# Substitutions in a nanobody against a Methanocella FeoA domain protein

The target is a FeoA domain protein from Methanocella: MSGKLDRTVNVGKYKGGEAQVRTILGSQGLDAKTIVLKTHDQHNESWDIVLANGKKVQLLASKKNPSVTIKEV

The starting nanobody, numbered sequentially along its chain: DVQLVESGGGSVQAGGSLRLSCAASGKTSGIDVMGWFRQAPGKEREGVAAGLTSDGDTYYADSVKGRFTVSLDNAENTVYLQMNSLKPEDTALYYCAAIKYLGSSSSGGSYWTYWGQGTQVTVSS

A model of the two together, with the target as the first chain:
Amino acid sequence: MSGKLDRTVNVGKYKGGEAQVRTILGSQGLDAKTIVLKTHDQHNESWDIVLANGKKVQLLASKKNPSVTIKEV
Amino acid sequence: DVQLVESGGGSVQAGGSLRLSCAASGKTSGIDVMGWFRQAPGKEREGVAAGLTSDGDTYYADSVKGRFTVSLDNAENTVYLQMNSLKPEDTALYYCAAIKYLGSSSSGGSYWTYWGQGTQVTVSS
């Protein structure tokens, strides 16, 4: 799985919140154990995520962009 | 305490369509997310699609986007997967899964706590 977790996911409309983030991650086969909203500004959010298998990813999202970015940390 | 039962799997030629259903029963109050996963022989289980029960928003893996549609019927506690333009690489055992109440401490690791037994989809070339 290393290196293969990076991706951009078209979600249509990012609304925020743990339920949406977990649903997006689930659609990508990523089972989040913990989710922390790490940073945000007017439109952008960054989530730190630890997966059930121990791997770490960051989810970057914008309420102005139909896509979110997932990056391995 | 929640039971998920998939149906609708089968064999189809490439280009064909199938519709999967997954009915939830038992203590279904508090299901927040329902989704579909799949696993082909020799491969890791992968996500296919998922939906939020609160507003019906849906999300897809890139490999199925534009071809598959997930929908939820909250009144029937049922999630559907309409699979169009099927390809041989879609051949897999398809599982329904659910997240009930998003408290992290209750599961010990995985929030996808409830899983069906799976329904086989086979797409011949």

All structures and binding effects described here are predicted by computation rather than measured at the bench.

## V33H+A50L+L52E+Y111S

Predicted affinity falls with V33H+A50L+L52E+Y111S, so the starting design remains the baseline. There, nanobody V33, A50 and L52 cover the target's helical A19, T23 and S27, while Y111 in CDR3 lies against target R22 and A32. The candidate cannot be placed reliably. Added bulk and charge may suit this helix poorly, but no single substitution can be blamed.

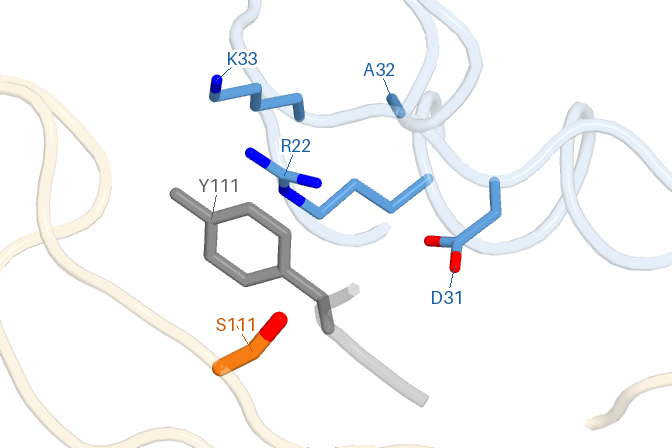
Y111S overlaid on the baseline pose, with the old side chain gray, the new one orange, and target R22, D31, A32 and K33 blue. Here and below, any dashes link polar atoms that lie close in one sampled model; the text counts only contacts that most of the models share.

## D57E+S104L

The calculation disfavors D57E+S104L. Nanobody D57, in CDR2, forms a salt bridge with target K15, whereas S104 in CDR3 has no consistent partner. Glutamate keeps the charge but reaches farther, which might spoil the pairing. Without a dependable model of this complex, an effect of the leucine is equally possible.

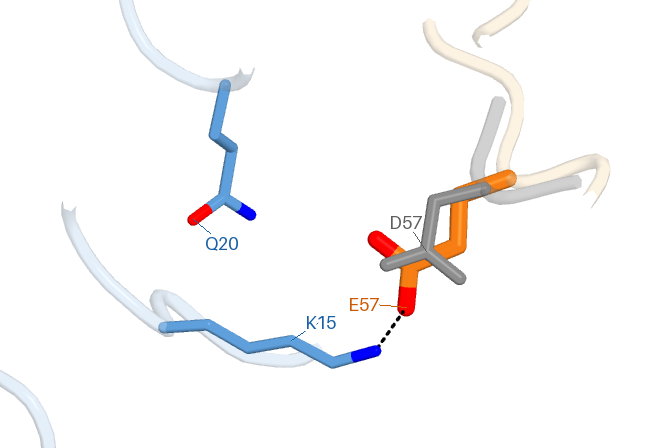
D57E beside target K15 and Q20.

## V33A+Y111V

With V33A+Y111V, predicted affinity rises sharply, and this candidate becomes the baseline. In CDR1, alanine still meets target T23. In CDR3, valine keeps the contact with target R22 and the backbone hydrogen bond to D31, giving up only A32. Smaller side chains may let the surfaces settle together more easily, though the two contributions cannot be separated.

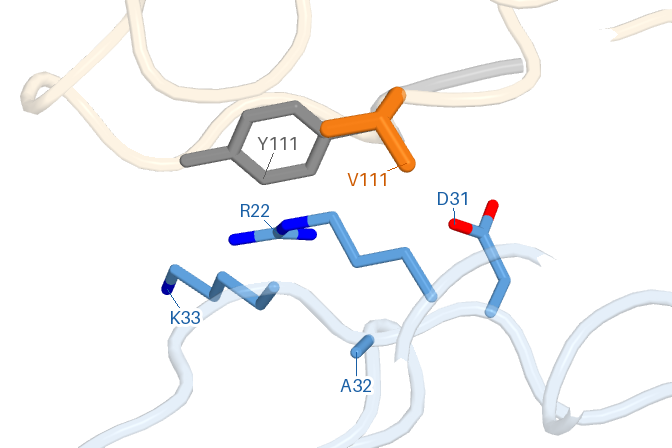
Y111V among target R22, D31, A32 and K33.

## L52I+L102R+G108D+W112E

L52I+L102R+G108D+W112E is predicted to be very damaging. In the baseline, nanobody L52 rests on target A19, Q20 and T23, L102 on target A19 and R22, and W112 on target G26 and D31; nanobody G108 is unengaged. No convincing pose emerges for the candidate. Arginine near target R22 and glutamate near target D31 would each replace hydrophobic packing with like-charge repulsion, a plausible cause.

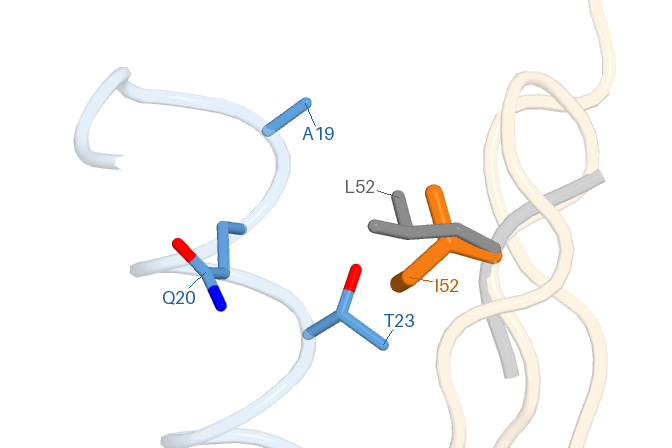
L52I overlaid on the baseline pose, with target A19, Q20 and T23.

## G103L+G108S

Predicted binding is stronger with G103L+G108S, and both CDR3 substitutions are carried forward. Leucine loses the glycine's glancing contact with target E18, while serine begins to graze target K33. These marginal changes do not explain the gain, although replacing glycines could make the loop less flexible.

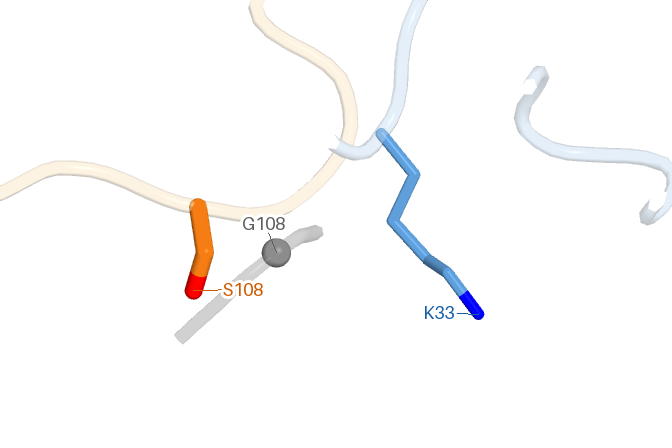
G108S next to target K33.

## L52P+D57N+Y59E+S108L

The set L52P+D57N+Y59E+S108L is predicted to destabilize the complex severely. Baseline Y59, in CDR2, lies across target V11, T23 and I24 and hydrogen-bonds to Q20. Glutamate removes that ring, asparagine removes a charge facing target K15, and proline may distort CDR2; leucine replaces the serine near target K33. Several losses probably combine, but the new contacts are unresolved.

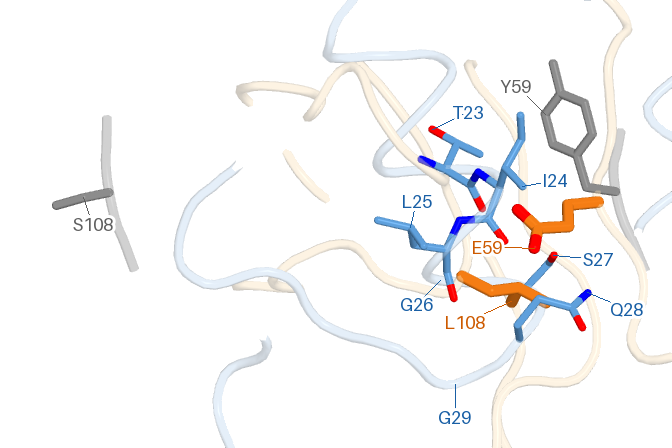
Y59E+S108L superimposed on the baseline pose, with target residues T23 through G29.

## D55Y+Y59H+S107M+S108N

Predicted affinity falls steeply for D55Y+Y59H+S107M+S108N. Tyrosine cannot reproduce the salt bridge from nanobody D55 to target K15, and histidine offers a smaller, more polar ring than Y59. The CDR3 serines only skim target E18 and K33, so the CDR2 changes are the likelier culprits, though there is no trustworthy pose to check.

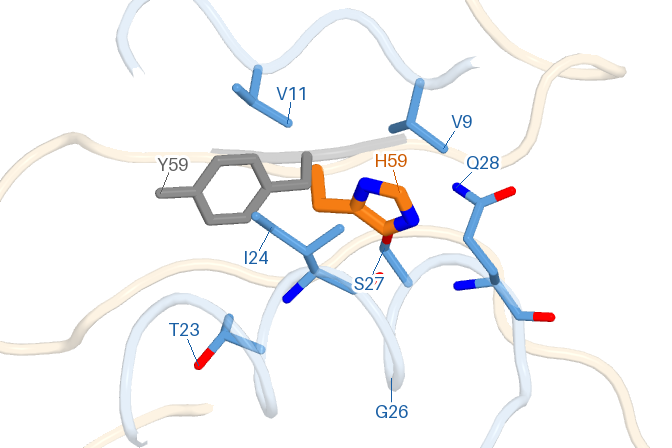
Y59H overlaid on the baseline pose, near target V11, T23, I24 and S27.

## G51N+S110R

G51N+S110R is strongly disfavored by the calculation. Baseline G51, in CDR2, just reaches target T23, and S110, in CDR3, hydrogen-bonds to target D31. Both replacements need more room, and arginine's favorable charge does not rescue the pair. Crowding is only a guess, since the candidate's placement is uncertain.

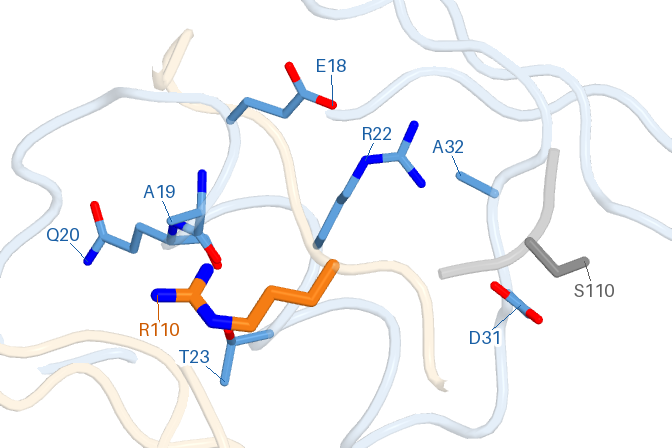
S110R superimposed on the baseline pose, near target E18, R22 and D31.

## S108A+G109A

For S108A+G109A, predicted binding is much weaker. In the baseline, nanobody S108 brushes target K33, and G109 brushes target A32 and K33; neither alanine holds a lasting contact. Such light contacts hardly account for so large a change. The CDR3 turn may depend on glycine's backbone freedom or serine's hydroxyl.

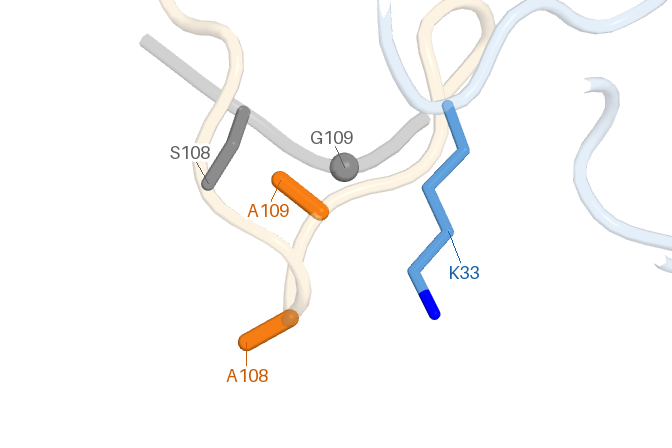
S108A+G109A with target K33.

## Y59R+Y101Q

Y59R+Y101Q is predicted to destabilize the complex greatly. It removes the nanobody ring covering target V11, T23 and I24, along with a CDR3 tyrosine that leans on target A19 and hydrogen-bonds to its backbone. The candidate finds no well-defined orientation. Flexible polar chains probably make poor stand-ins for these flat surfaces.

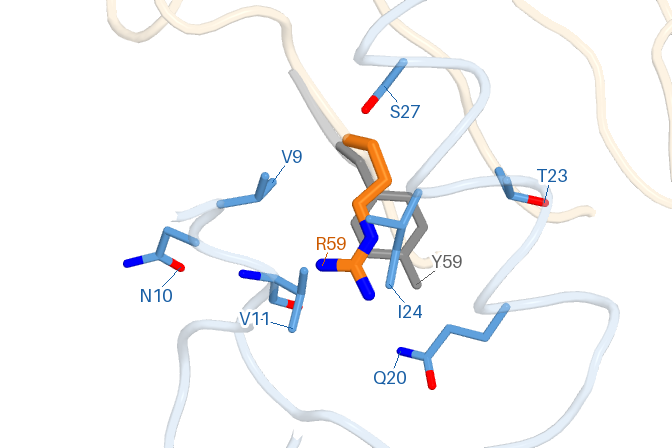
Y59R overlaid on the baseline pose, among target V11, Q20, T23 and I24.

## Y59S+G109I

With Y59S+G109I, predicted affinity falls a long way. Serine seems too short to supply tyrosine's packing or reach target Q20, while isoleucine puts a branched side chain where CDR3 passes target A32 and K33. Either could be responsible, and the modelled complex is too uncertain to decide between them.

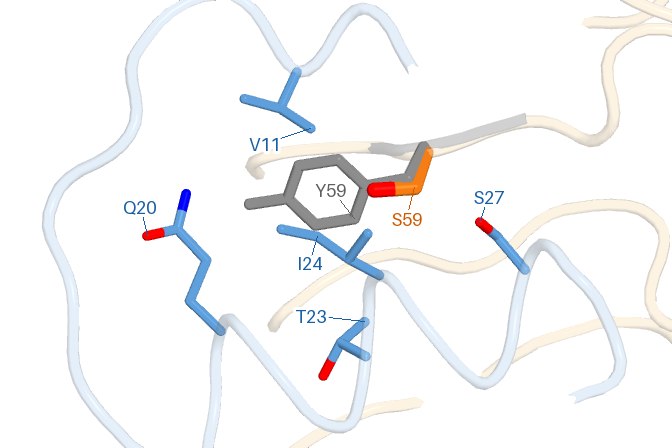
Y59S superimposed on the baseline pose, with target V11, Q20, T23 and I24.

## G51D+S110A

The calculation heavily disfavors G51D+S110A. Alanine lacks the hydroxyl that nanobody S110 can offer target D31, and aspartate adds bulk and charge near target T23. No reliable pose is available, but as with G51N, the nanobody may lack space for a side chain at this position.

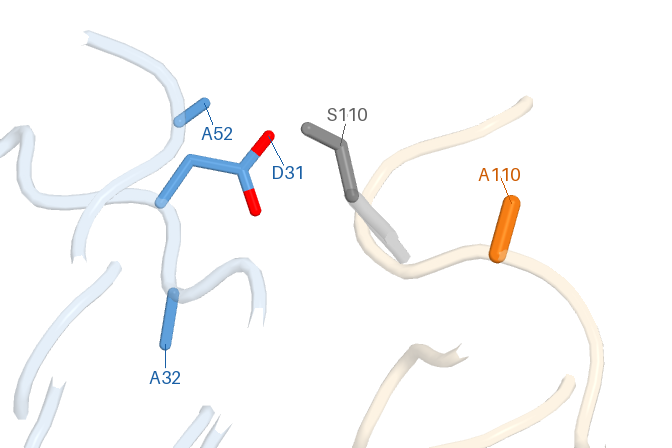
S110A overlaid on the baseline pose, beside target D31, A32 and A52.

## G51L+I99A+S108Y+S110R

Predicted binding is far weaker with G51L+I99A+S108Y+S110R. Nanobody L51 and A99 graze target T23 and R22, as their predecessors do, and Y108 loses the light contact with target K33. Nanobody R110 replaces serine's hydrogen bond with packing and a salt bridge to target D31. Elsewhere, nanobody D32 gains a salt bridge to target R22, and V111 gains packing and a backbone hydrogen bond with target A32.

These attractive contacts do not explain the loss. Strain within the nanobody, perhaps from replacing G51, may outweigh them.

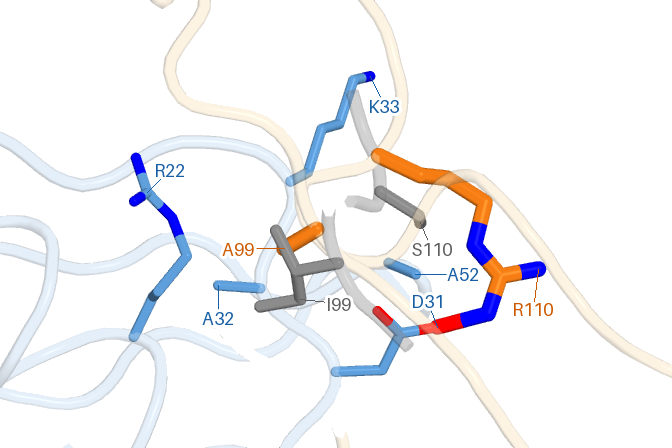
I99A+S110R with target R22, D31, A32, K33 and A52.

## D55Y+S110D

D55Y+S110D is predicted to be highly damaging. It removes an acid paired with target K15 and puts another where serine hydrogen-bonds to target D31. Lost attraction and added repulsion are a reasonable reading, although the candidate has no settled binding geometry.

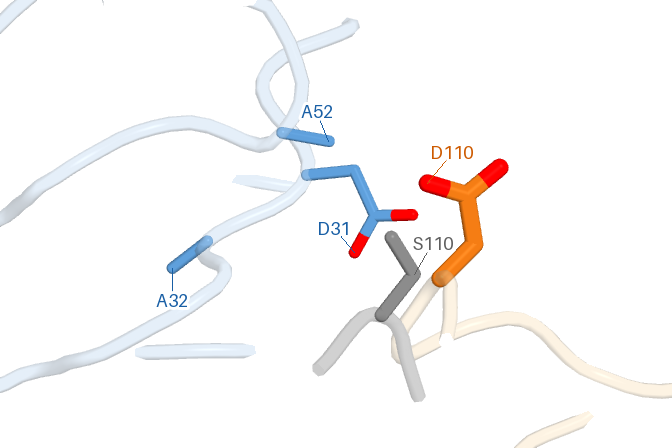
S110D superimposed on the baseline pose, near target D31, A32 and A52.

## D32E+L103G+S110G+V111M

D32E+L103G+S110G+V111M is predicted to stabilize the complex and becomes the baseline. Nanobody G110 trades serine's bond to target D31 for a backbone hydrogen bond to R22. M111 gives up valine's contact with target R22 and lies along target D31, K33 and A52, and the backbone bond to D31 now comes from nanobody W112.

In CDR1, E32 newly grazes target A19, while the nanobody's restored G103, like the leucine, has no regular partner. The rearrangement of CDR3 plausibly supplies the gain, but no substitution is tested alone.

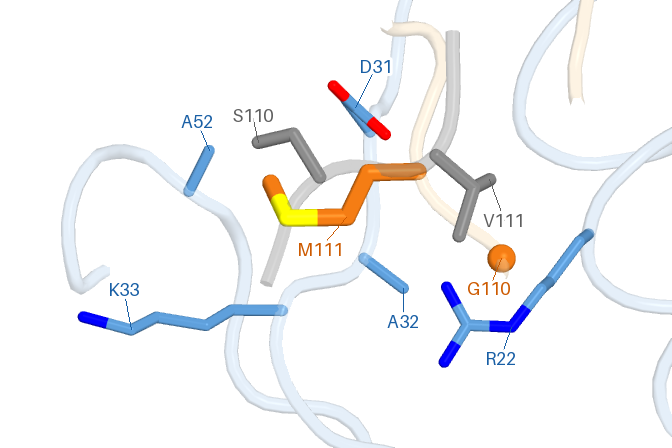
S110G+V111M among target R22, D31, A32, K33 and A52.

## Y101M+G110D+M111F+W112E

Predicted affinity falls sharply with Y101M+G110D+M111F+W112E. Baseline Y101 now only skims target E18, but nanobody residues 110 to 112 hold target R22 and the region around D31. The candidate's own contacts cannot be assigned. Two acids near target D31, a rigid ring replacing methionine and the loss of tryptophan could all contribute.

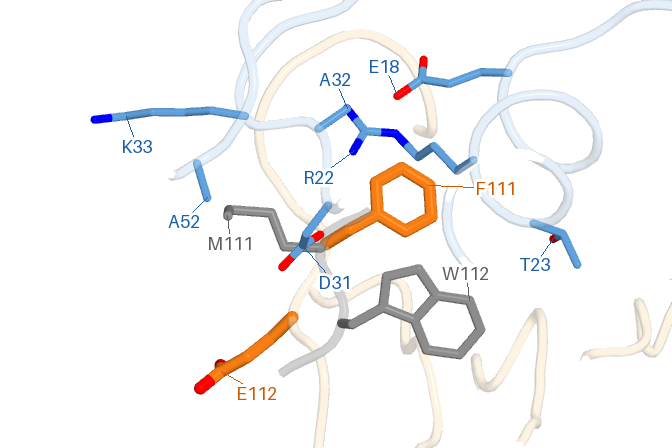
M111F+W112E overlaid on the baseline pose, near target R22, D31, K33 and A52.

## G110Y+W112Q

The pair G110Y+W112Q is strongly disfavored by the calculation. Glutamine is unlikely to match tryptophan's broad cover of target G26 and D31, and tyrosine may disturb the backbone bond from nanobody G110 to target R22. No credible pose results even without added charge, suggesting that shape matters here too.

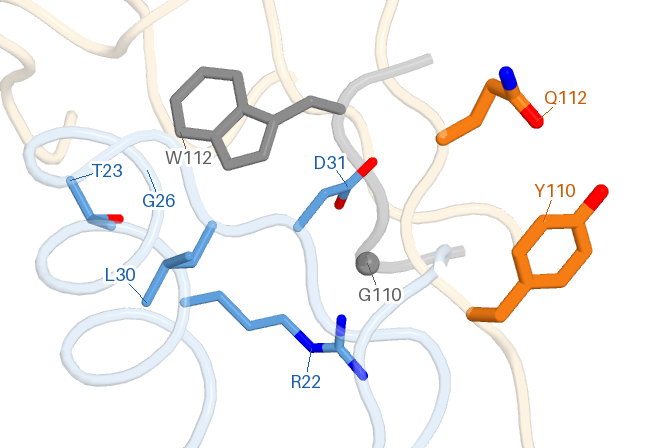
G110Y+W112Q superimposed on the baseline pose, with target R22, G26 and D31.

## D57G+G110S

With D57G+G110S, predicted binding is much weaker. Nanobody G57 loses the salt bridge to target K15. S110 loses glycine's bond to target R22 and merely brushes target A32, without recovering its earlier bond to D31. What serine can do at this position apparently depends on its neighbors.

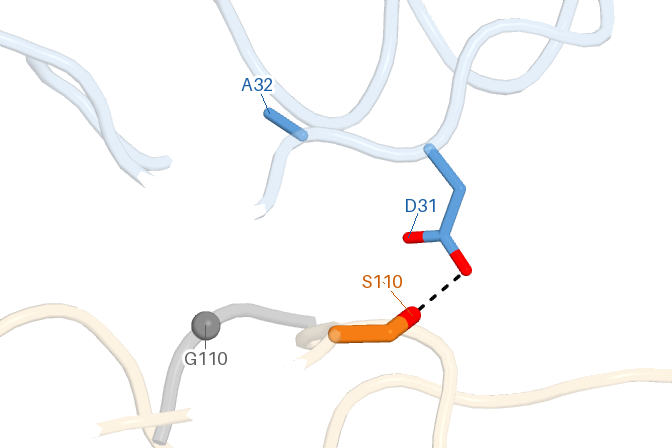
G110S with target D31 and A32, the baseline nanobody overlaid on the new pose.

## The resulting design and what the target favors

The best design carries D32E+V33A+G108S+S110G+Y111M, and its predicted binding is far stronger than that of the start: DVQLVESGGGSVQAGGSLRLSCAASGKTSGIEAMGWFRQAPGKEREGVAAGLTSDGDTYYADSVKGRFTVSLDNAENTVYLQMNSLKPEDTALYYCAAIKYLGSSSSSGGMWTYWGQGTQVTVSS

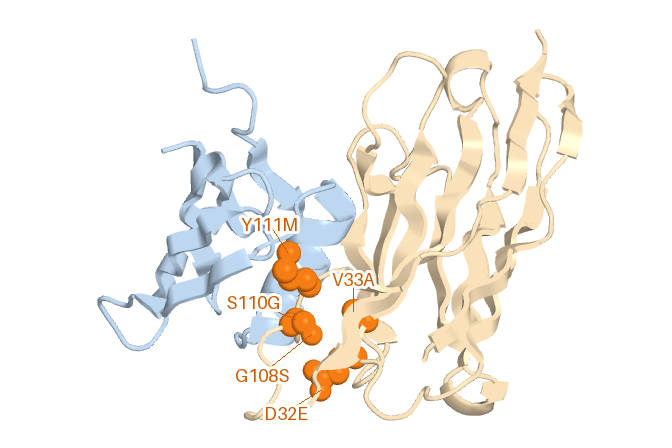
The final complex, with the target pale blue, the nanobody pale orange, and side chains that differ from the start as orange spheres.

The predictions favor a compact, largely nonpolar nanobody surface against the target helix from A19 to S27: small residues at 33 and 50, glycine at 51, leucine at 52, and a tyrosine at 59 that both packs and hydrogen-bonds to target Q20. Aspartates at 55 and 57 complement target K15. In the framework, F37 meets target G26 and G29, and the Y60 backbone bonds to target Q28.

In CDR3, the favored arrangement is small residues at 108 to 110, methionine at 111 reaching target K33 and A52, and tryptophan at 112 over target G26 and D31. The calculations argue against acids near target D31, bulk at nanobody positions 51, 109 and 110, and removing Y59, W112 or either CDR2 aspartate. Because every candidate combines substitutions, these preferences for individual positions remain inferences.